# Mutations in a minibinder against a Lactobacillales transposase

The binder covered an exposed strand of the target, a Lactobacillales transposase, along with neighboring loops and the start of a helix. This surface mixed hydrophobic and charged side chains. All structures and outcomes were computational predictions of the interface, and none came from a laboratory measurement.

Target sequence: MFPNINEMKIYLVCGKTDLRKGIDGLAALVLENFDLDVYDNAIFLFCGTRADRFKALYWDKTGFVLYYKRIDNGHFQWPRKQNEVCNLRPSQLRRLLSGLAIEEKKTIKPGTKGILF

Starting binder, 93 residues: NLIEELYEFLERSEEEIEEALEYIYENYDVKKNPSILAAAYLEGIFDPDDLLDPNAKFYFELGDKYDMTFENGKVSLYYKGKLVETSEIEKRQ

The two are predicted to dock like this:
Amino acid sequence: MFPNINEMKIYLVCGKTDLRKGIDGLAALVLENFDLDVYDNAIFLFCGTRADRFKALYWDKTGFVLYYKRIDNGHFQWPRKQNEVCNLRPSQLRRLLSGLAIEEKKTIKPGTKGILF
Amino acid sequence: NLIEELYEFLERSEEEIEEALEYIYENYDVKKNPSILAAAYLEGIFDPDDLLDPNAKFYFELGDKYDMTFENGKVSLYYKGKLVETSEIEKRQ
Repeated sequence: MFPNINEMKIYLVCGKTDLRKGIDGLAALVLENFDLDVYDNAIFLFCGTRADRFKALYWDKTGFVLYYKRIDNGHFQWPRKQNEVCNLRPSQLRRLLSGLAIEEKKTIKPGTKGILF
Repeated sequence: NLIEELYEFLERSEEEIEEALEYIYENYDVKKNPSILAAAYLEGIFDPDDLLDPNAKFYFELGDKYDMTFENGKVSLYYKGKLVETSEIEKRQ
């Protein structure tokens, strides 16, 4: 089950990850490359060599959970900078998982009527 | 055959499946249905101890037709939300 991310720290591991890694391999990657704590109410996401799949690793108080999703059509617009991790807001993760880019472009200006947003 | 369709979706060759089965038989005492174990192994369970960790849980969404769950030596395969296959293993002693 994909967890409720609204109160979790969300770390997106940018670039491609060898998804043949299991729980211990992915946890080691997080610690060794980014010095982040896999037990601290956090979810870590990793994209495969192909952008049609990702794994997520999180600690659910009793054990690690490894989530894997592989989609039929389309791809995730995963950030490509290798050896970088991004701390996301929940809305950004939901956009990514819907096939959209993480960054939201502003598409609406305040109107000519002088109303401010 | 649902299992054949699954492997076609996963884009796994007969050679890859055979290698995975050989690894599984070398490392586990397979109680039931090794074919779905090979799929689970190929999709990202490479550490034998993860398969038998009572506290580890695995949830695989494989396209919009297949789901797999894994807990404590038991793998379950779902097709369109219905349980269709199970497999069981124990650590070889």

In the starting model, the binder's second strand, from Lys57 to Leu62, paired with the target strand from Phe64 to Arg70. The binder's first helix lay near target Arg70 and Asp72, and its loops reached toward target Arg20, Ile23 and Asp24. Each variant was built on and compared with the baseline, the best design up to that point.

## F9Y + Y59M + E61R

Given F9Y + Y59M + E61R, the model expected greatly diminished binding. Backbone pairing survived, but on the binder's strand, Arg61 lacked the glutamate's salt bridge to target Lys69 and hydrogen bond to target Tyr67, a plausible cost. Binder Tyr9 hydrogen-bonded to target Asp72 but left Arg70, while Met59 added contact with target Tyr67.

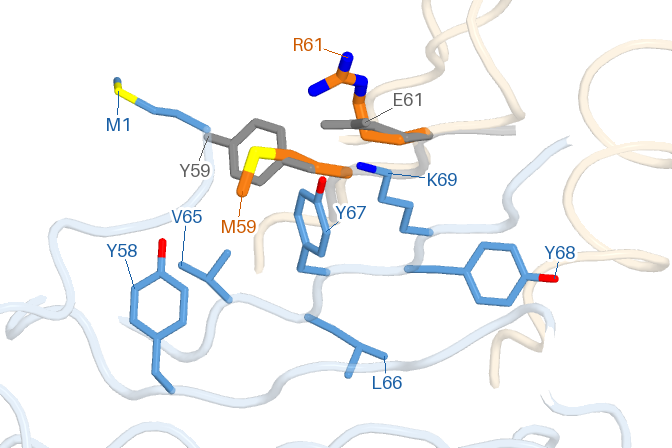
Y59M and E61R near target Val65, Tyr67 and Lys69, with old side chains gray, new ones orange and target residues blue. Throughout, dashed lines are the polar contacts of just the one model drawn; the description keeps to bonds found in a majority of the models.

## E11F + F58I + Y59E

E11F + F58I + Y59E was predicted to be highly detrimental to binding. The complex could not be placed reliably. In the baseline, binder Glu11 had formed salt bridges with target Arg50 and Arg70, Phe58 had rested against target Ile23 and Leu66, and Tyr59 against target Met1 and Val65. Any of the replacements could have been responsible.

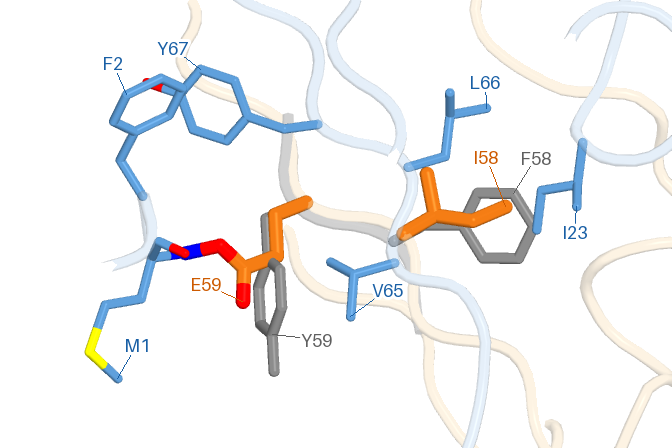
Y59E and F58I near target Met1, Ile23, Val65 and Leu66.

## L10N + E61L + D64K

The L10N + E61L + D64K mutant looked like a large step backward in the model. Binder Leu61 still touched target Tyr67 and Lys69 but could not make glutamate's polar bonds, and Asn10 gave up packing against target Arg70. Binder Lys64 removed a like-charge pairing with target Asp72, apparently without compensating.

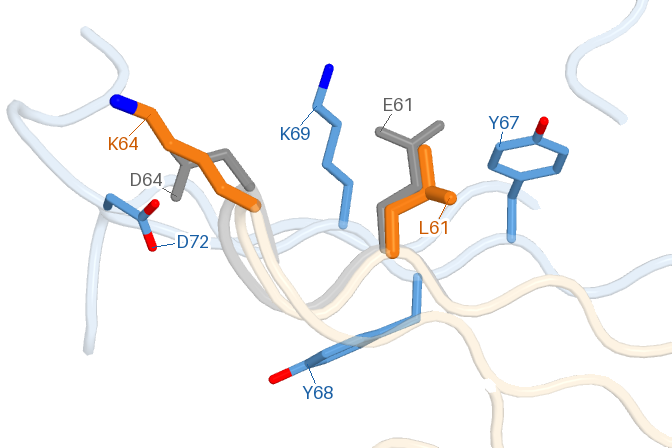
E61L and D64K beside target Tyr67, Lys69 and Asp72.

## E11Y + N55T + L62Y

According to the prediction, E11Y + N55T + L62Y bound far worse than the baseline. Again, no dependable binding mode emerged. Binder Asn55 had only grazed the target, whereas Leu62 had leaned on target Tyr68. An aromatic residue had once more replaced binder Glu11, hinting that acid suited the nearby target arginines, though that change was not isolated.

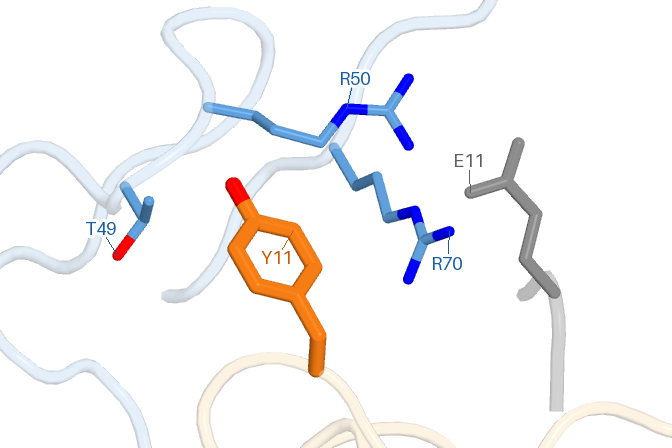
E11Y near target Arg50 and Arg70, with the variant overlaid on the earlier design's pose.

## I45M + D47E + A56R

With I45M + D47E + A56R, the model expected improved binding. In the binder's loops, Arg56 reached target Ile23 and formed a salt bridge with Asp24, which alanine could not do. Binder Met45 met target Arg20, and Glu47 no longer crowded target Asp24 with negative charge. Each change may have helped, and the variant became the baseline.

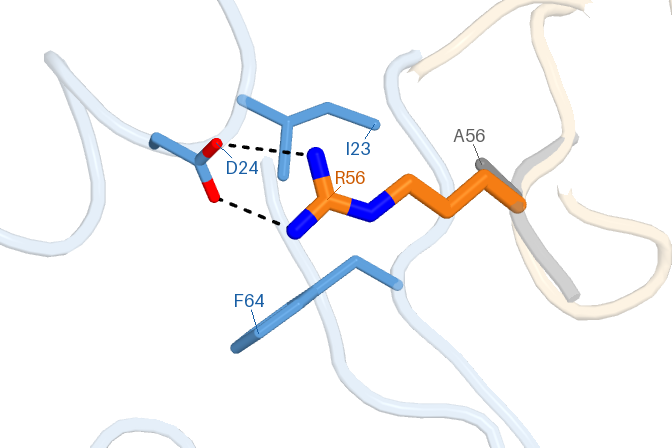
A56R beside target Ile23, Asp24 and Phe64.

## D53E + F60Y + L62A

Applied to this baseline, D53E + F60Y + L62A was predicted to be detrimental. Binder Tyr60 kept its contact with target Tyr68, and position 53 stayed clear of the target. Binder Ala62 lost leucine's packing against target Tyr68 and Arg70, and Glu43 lost its hydrogen bond to target Tyr68, possibly loosening this patch.

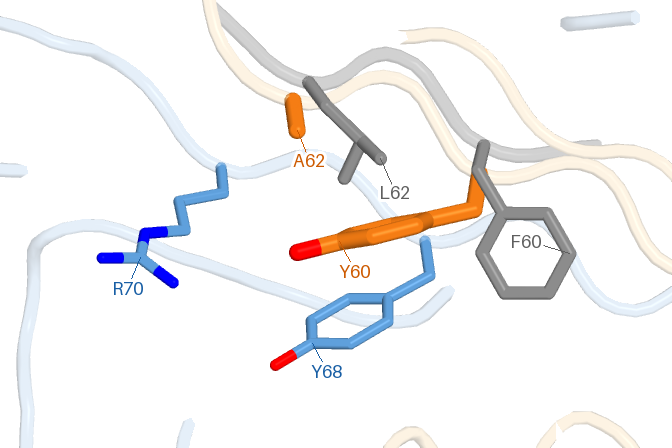
F60Y and L62A beside target Tyr68 and Arg70.

## F9D + E47R + E61D

F9D + E47R + E61D looked like a major setback for predicted binding. The pose shifted. Binder Asp61 retained its bonds to target Tyr67 and Lys69 but lost backbone pairing with Arg70. Binder Asp9 traded aromatic packing for a salt bridge to target Arg70, and Arg47 only brushed target Asp24. Complementary charges alone seemed insufficient.

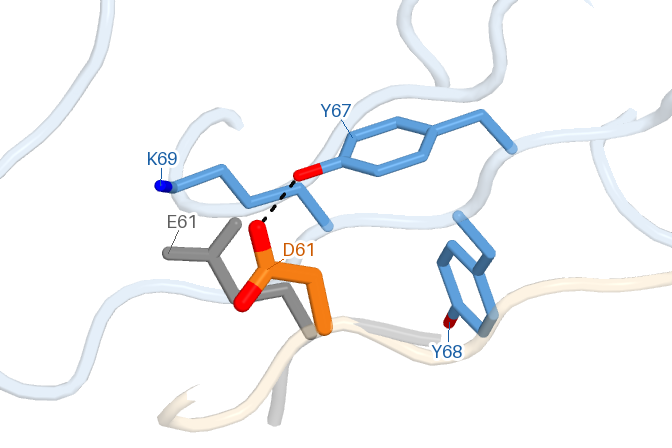
E61D beside target Tyr67, Tyr68 and Lys69.

## E11K + E47D + G63P

The E11K + E47D + G63P variant was predicted to bind worse than the baseline. Binder Lys11 lost the salt bridge to target Arg50, and Asp47 made no lasting contact. Binder Pro63 nestled against target Arg70 through Asp72 but lost glycine's backbone hydrogen bond to Arg70, consistent with proline's lack of an amide hydrogen.

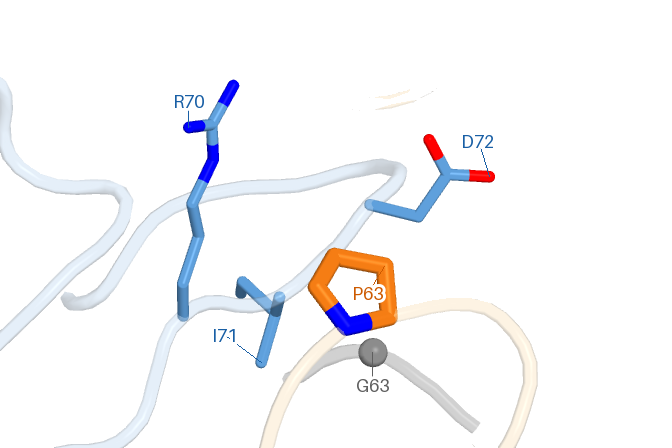
G63P beside target Arg70, Ile71 and Asp72.

## Y25K + R56T + D64N

Given Y25K + R56T + D64N, the model expected sharply diminished binding. The short binder Thr56 lost the salt bridge to target Asp24 and most contact with Ile23, while binder Leu10 and Glu43 disengaged from target Arg70. Binder Asn64 kept its backbone bond to target Asp72. Position 25, in the binder's second helix, lay outside the interface.

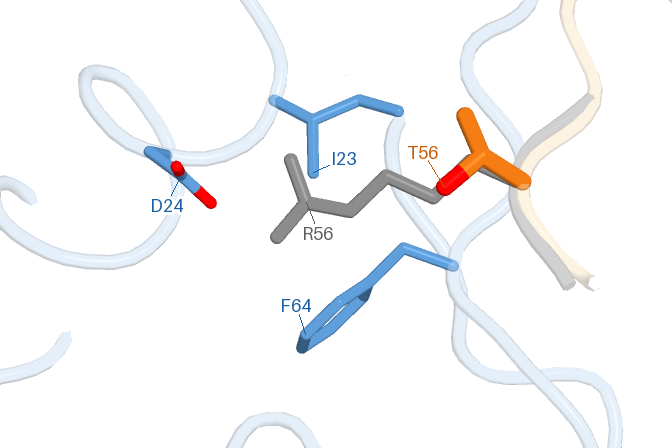
R56T near target Ile23, Asp24 and Phe64.

## E61R

E61R alone was predicted to be detrimental. Backbone pairing persisted, but the binder lost its hydrogen bond to target Tyr67, and the salt bridge with target Lys69 became a meeting of positive charges. This supported a preference for acid at binder position 61.

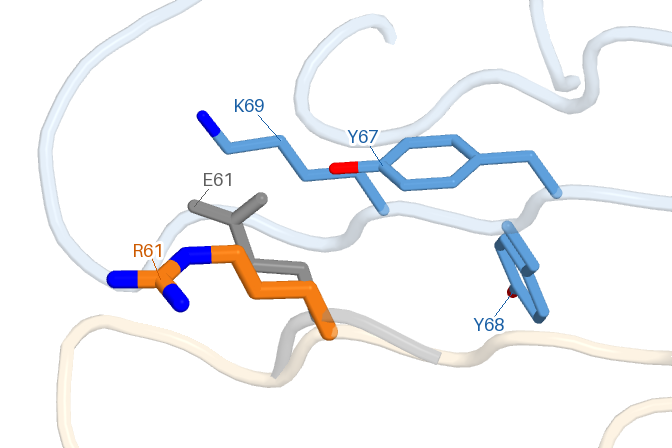
E61R beside target Tyr67, Tyr68 and Lys69.

## F60Y

The F60Y mutant looked essentially unchanged in predicted binding and was not retained. Either ring on the binder lay against target Tyr68, and the added hydroxyl found no target partner. F60Y alone was therefore unlikely to explain the decline with D53E + F60Y + L62A.

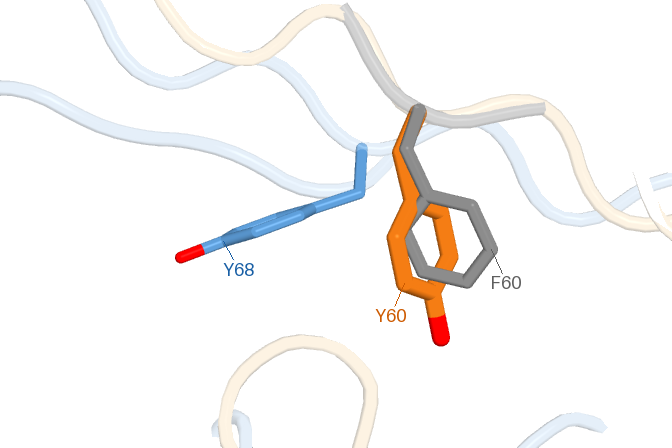
F60Y beside target Tyr68.

## R56N + K57R + D64R

According to the prediction, R56N + K57R + D64R bound about as well as the baseline, which was kept. Binder Asn56 lost the salt bridge to target Asp24 but still touched Ile23 and hydrogen-bonded to the Phe64 backbone. Binder Arg57 preserved the salt bridge to target Asp60, and Arg64 added one to target Asp72. Gains and losses may have canceled.

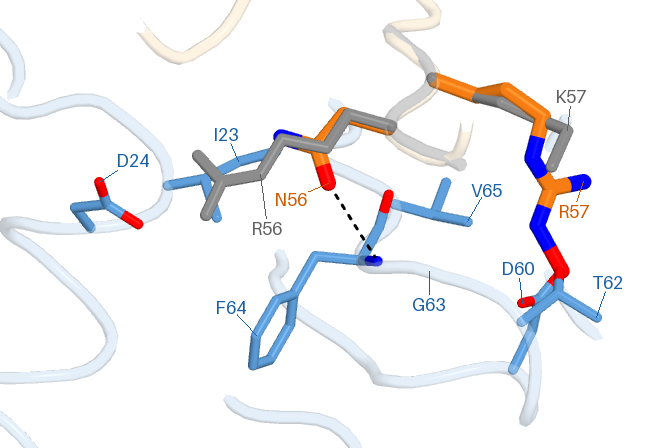
K57R and R56N near target Ile23, Asp24, Asp60 and Phe64.

## F9Y + L62A + M68L

With F9Y + L62A + M68L, the model expected improved binding, making this the new baseline. Binder Tyr9 hydrogen-bonded to target Asp72 while keeping its backbone bond to Arg70. Binder Ala62 withdrew from target Tyr68, and Met45 settled against target Leu66 and Tyr68, perhaps compensating. Leu68, in the binder's third strand, made no persistent target contact. F9Y and L62A had each appeared in poorer variants, so their effects probably depended on accompanying mutations.

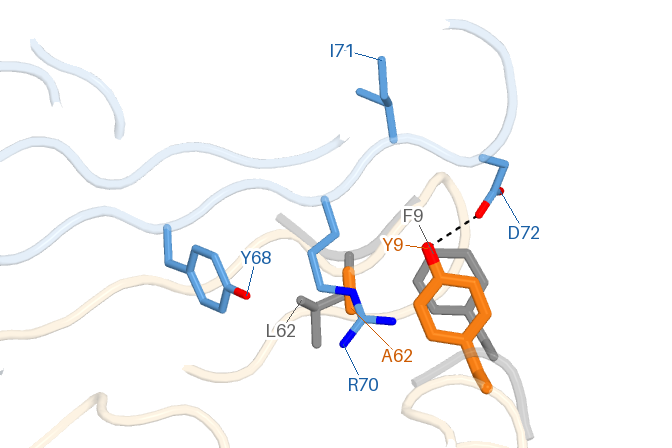
F9Y and L62A near target Tyr68, Arg70 and Asp72.

## L10M + M45L + F60I

L10M + M45L + F60I was predicted to be strongly detrimental. Binder Met10 and Ile60 both gave up packing against target Arg70, while Leu45 touched target Leu66 but not Tyr68. Thinner coverage of the arginine's long side chain was a possible cause.

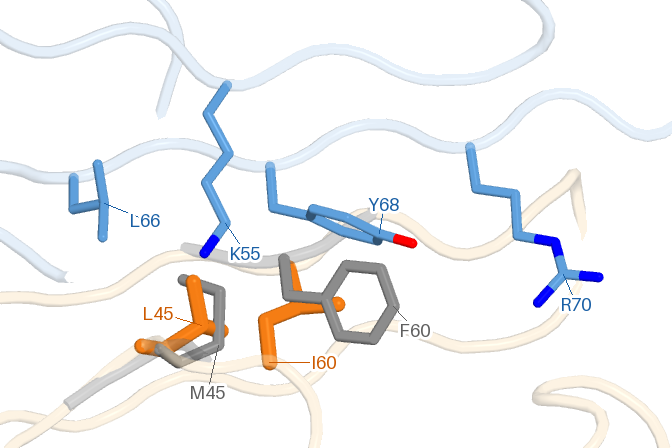
M45L and F60I near target Leu66, Tyr68 and Arg70.

## M45L

On its own, M45L looked like an improvement in the model and was carried forward. Binder Leu45 rested against target Tyr68 but not Leu66, and Glu47 gained a hydrogen bond to the target Asp24 backbone. The less flexible leucine may have helped seat the loop. The preceding loss thus pointed to L10M, F60I or the combination.

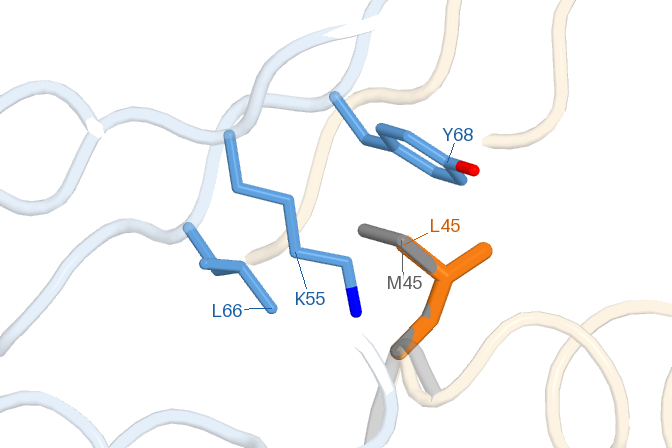
M45L near target Lys55, Leu66 and Tyr68.

## Y9V + L45K + N55H

Y9V + L45K + N55H was predicted to bind far worse than the baseline. Binder Val9 lost contact with target Asp72, Lys45 moved from target Tyr68 to Arg20, and Glu47 lost its hydrogen bonds to the target backbone. New bonds from binder His55 to the backbone of target Thr62 and Phe64 apparently did not offset this.

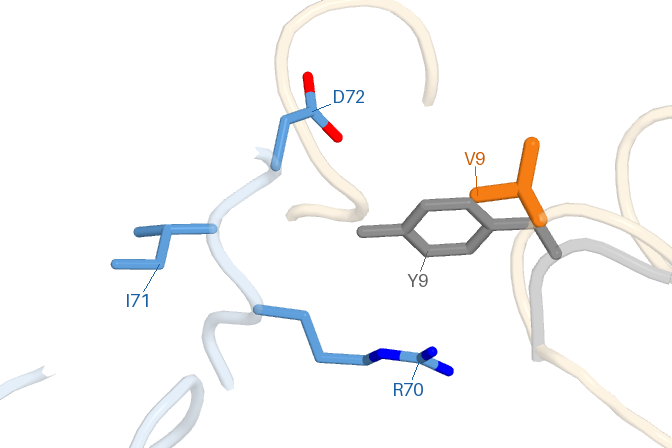
Y9V near target Arg70, Ile71 and Asp72.

## Y9M + E43L + L45R

Given Y9M + E43L + L45R, the model expected much weaker binding. Binder Met9 lost the hydrogen bond to target Asp72, and Leu43, in the binder's third helix, lost the salt bridge to target Arg70. Binder Arg45 left target Tyr68 for Arg20, where like charges probably repelled.

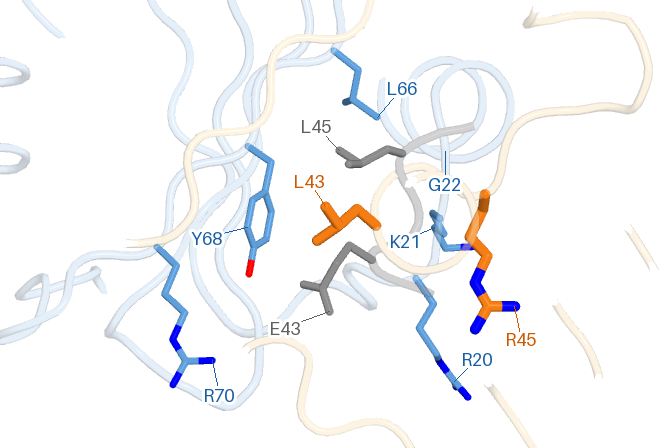
E43L and L45R near target Arg20, Tyr68 and Arg70.

## E47T

E47T was predicted to be detrimental, despite removing a negative charge near target Asp24. Binder Glu47 had hydrogen-bonded to the backbone of target Gly22 and Asp24, which threonine seemed too short to reach. Binder Leu45 also lost contact with target Tyr68.

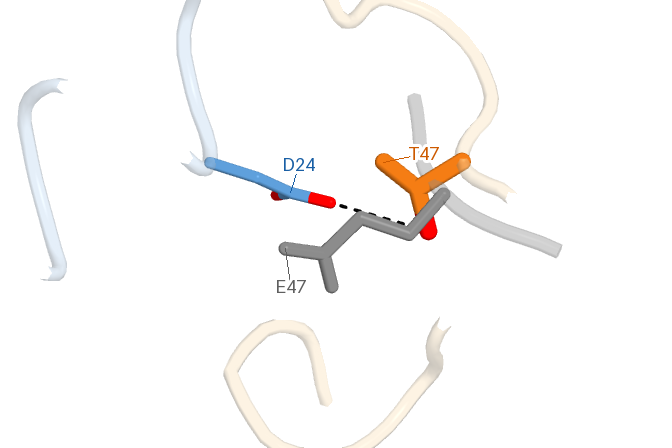
E47T near target Asp24, with the old binder overlaid on the new pose.

## Final design and target preferences

The best design carried F9Y + I45L + D47E + A56R + L62A + M68L. It was predicted to bind far better than the starting binder, with a confidently modeled interface.

Final sequence: NLIEELYEYLERSEEEIEEALEYIYENYDVKKNPSILAAAYLEGLFEPDDLLDPNRKFYFEAGDKYDLTFENGKVSLYYKGKLVETSEIEKRQ

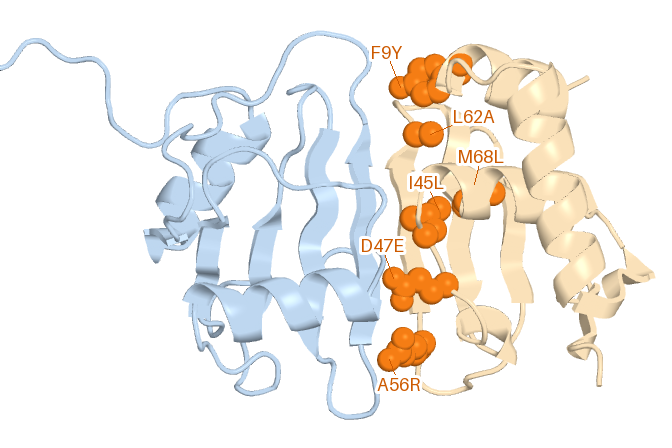
The final complex, with the target pale blue, the binder pale orange and side chains differing from the start as orange spheres.

The predictions favored continuous backbone pairing from binder Lys57 to Gly63, with a basic residue at 57 facing target Asp60 and aromatic rings at 58 to 60. Single mutations gave the firmest evidence: glutamate at 61 for target Tyr67 and Lys69, phenylalanine or tyrosine at 60 and leucine at 45 for target Tyr68, and glutamate at 47 for the target backbone around Gly22.

Combined mutations more tentatively favored binder Tyr9 at target Asp72, Leu10 and Glu43 at target Arg70, Glu11 at target Arg50, and a residue at 56 able to reach target Ile23. The predictions argued against arginine at binder position 61 and threonine at 47 and, less directly, against positive charge at 11 or 45, aromatics at 11 and proline at 63.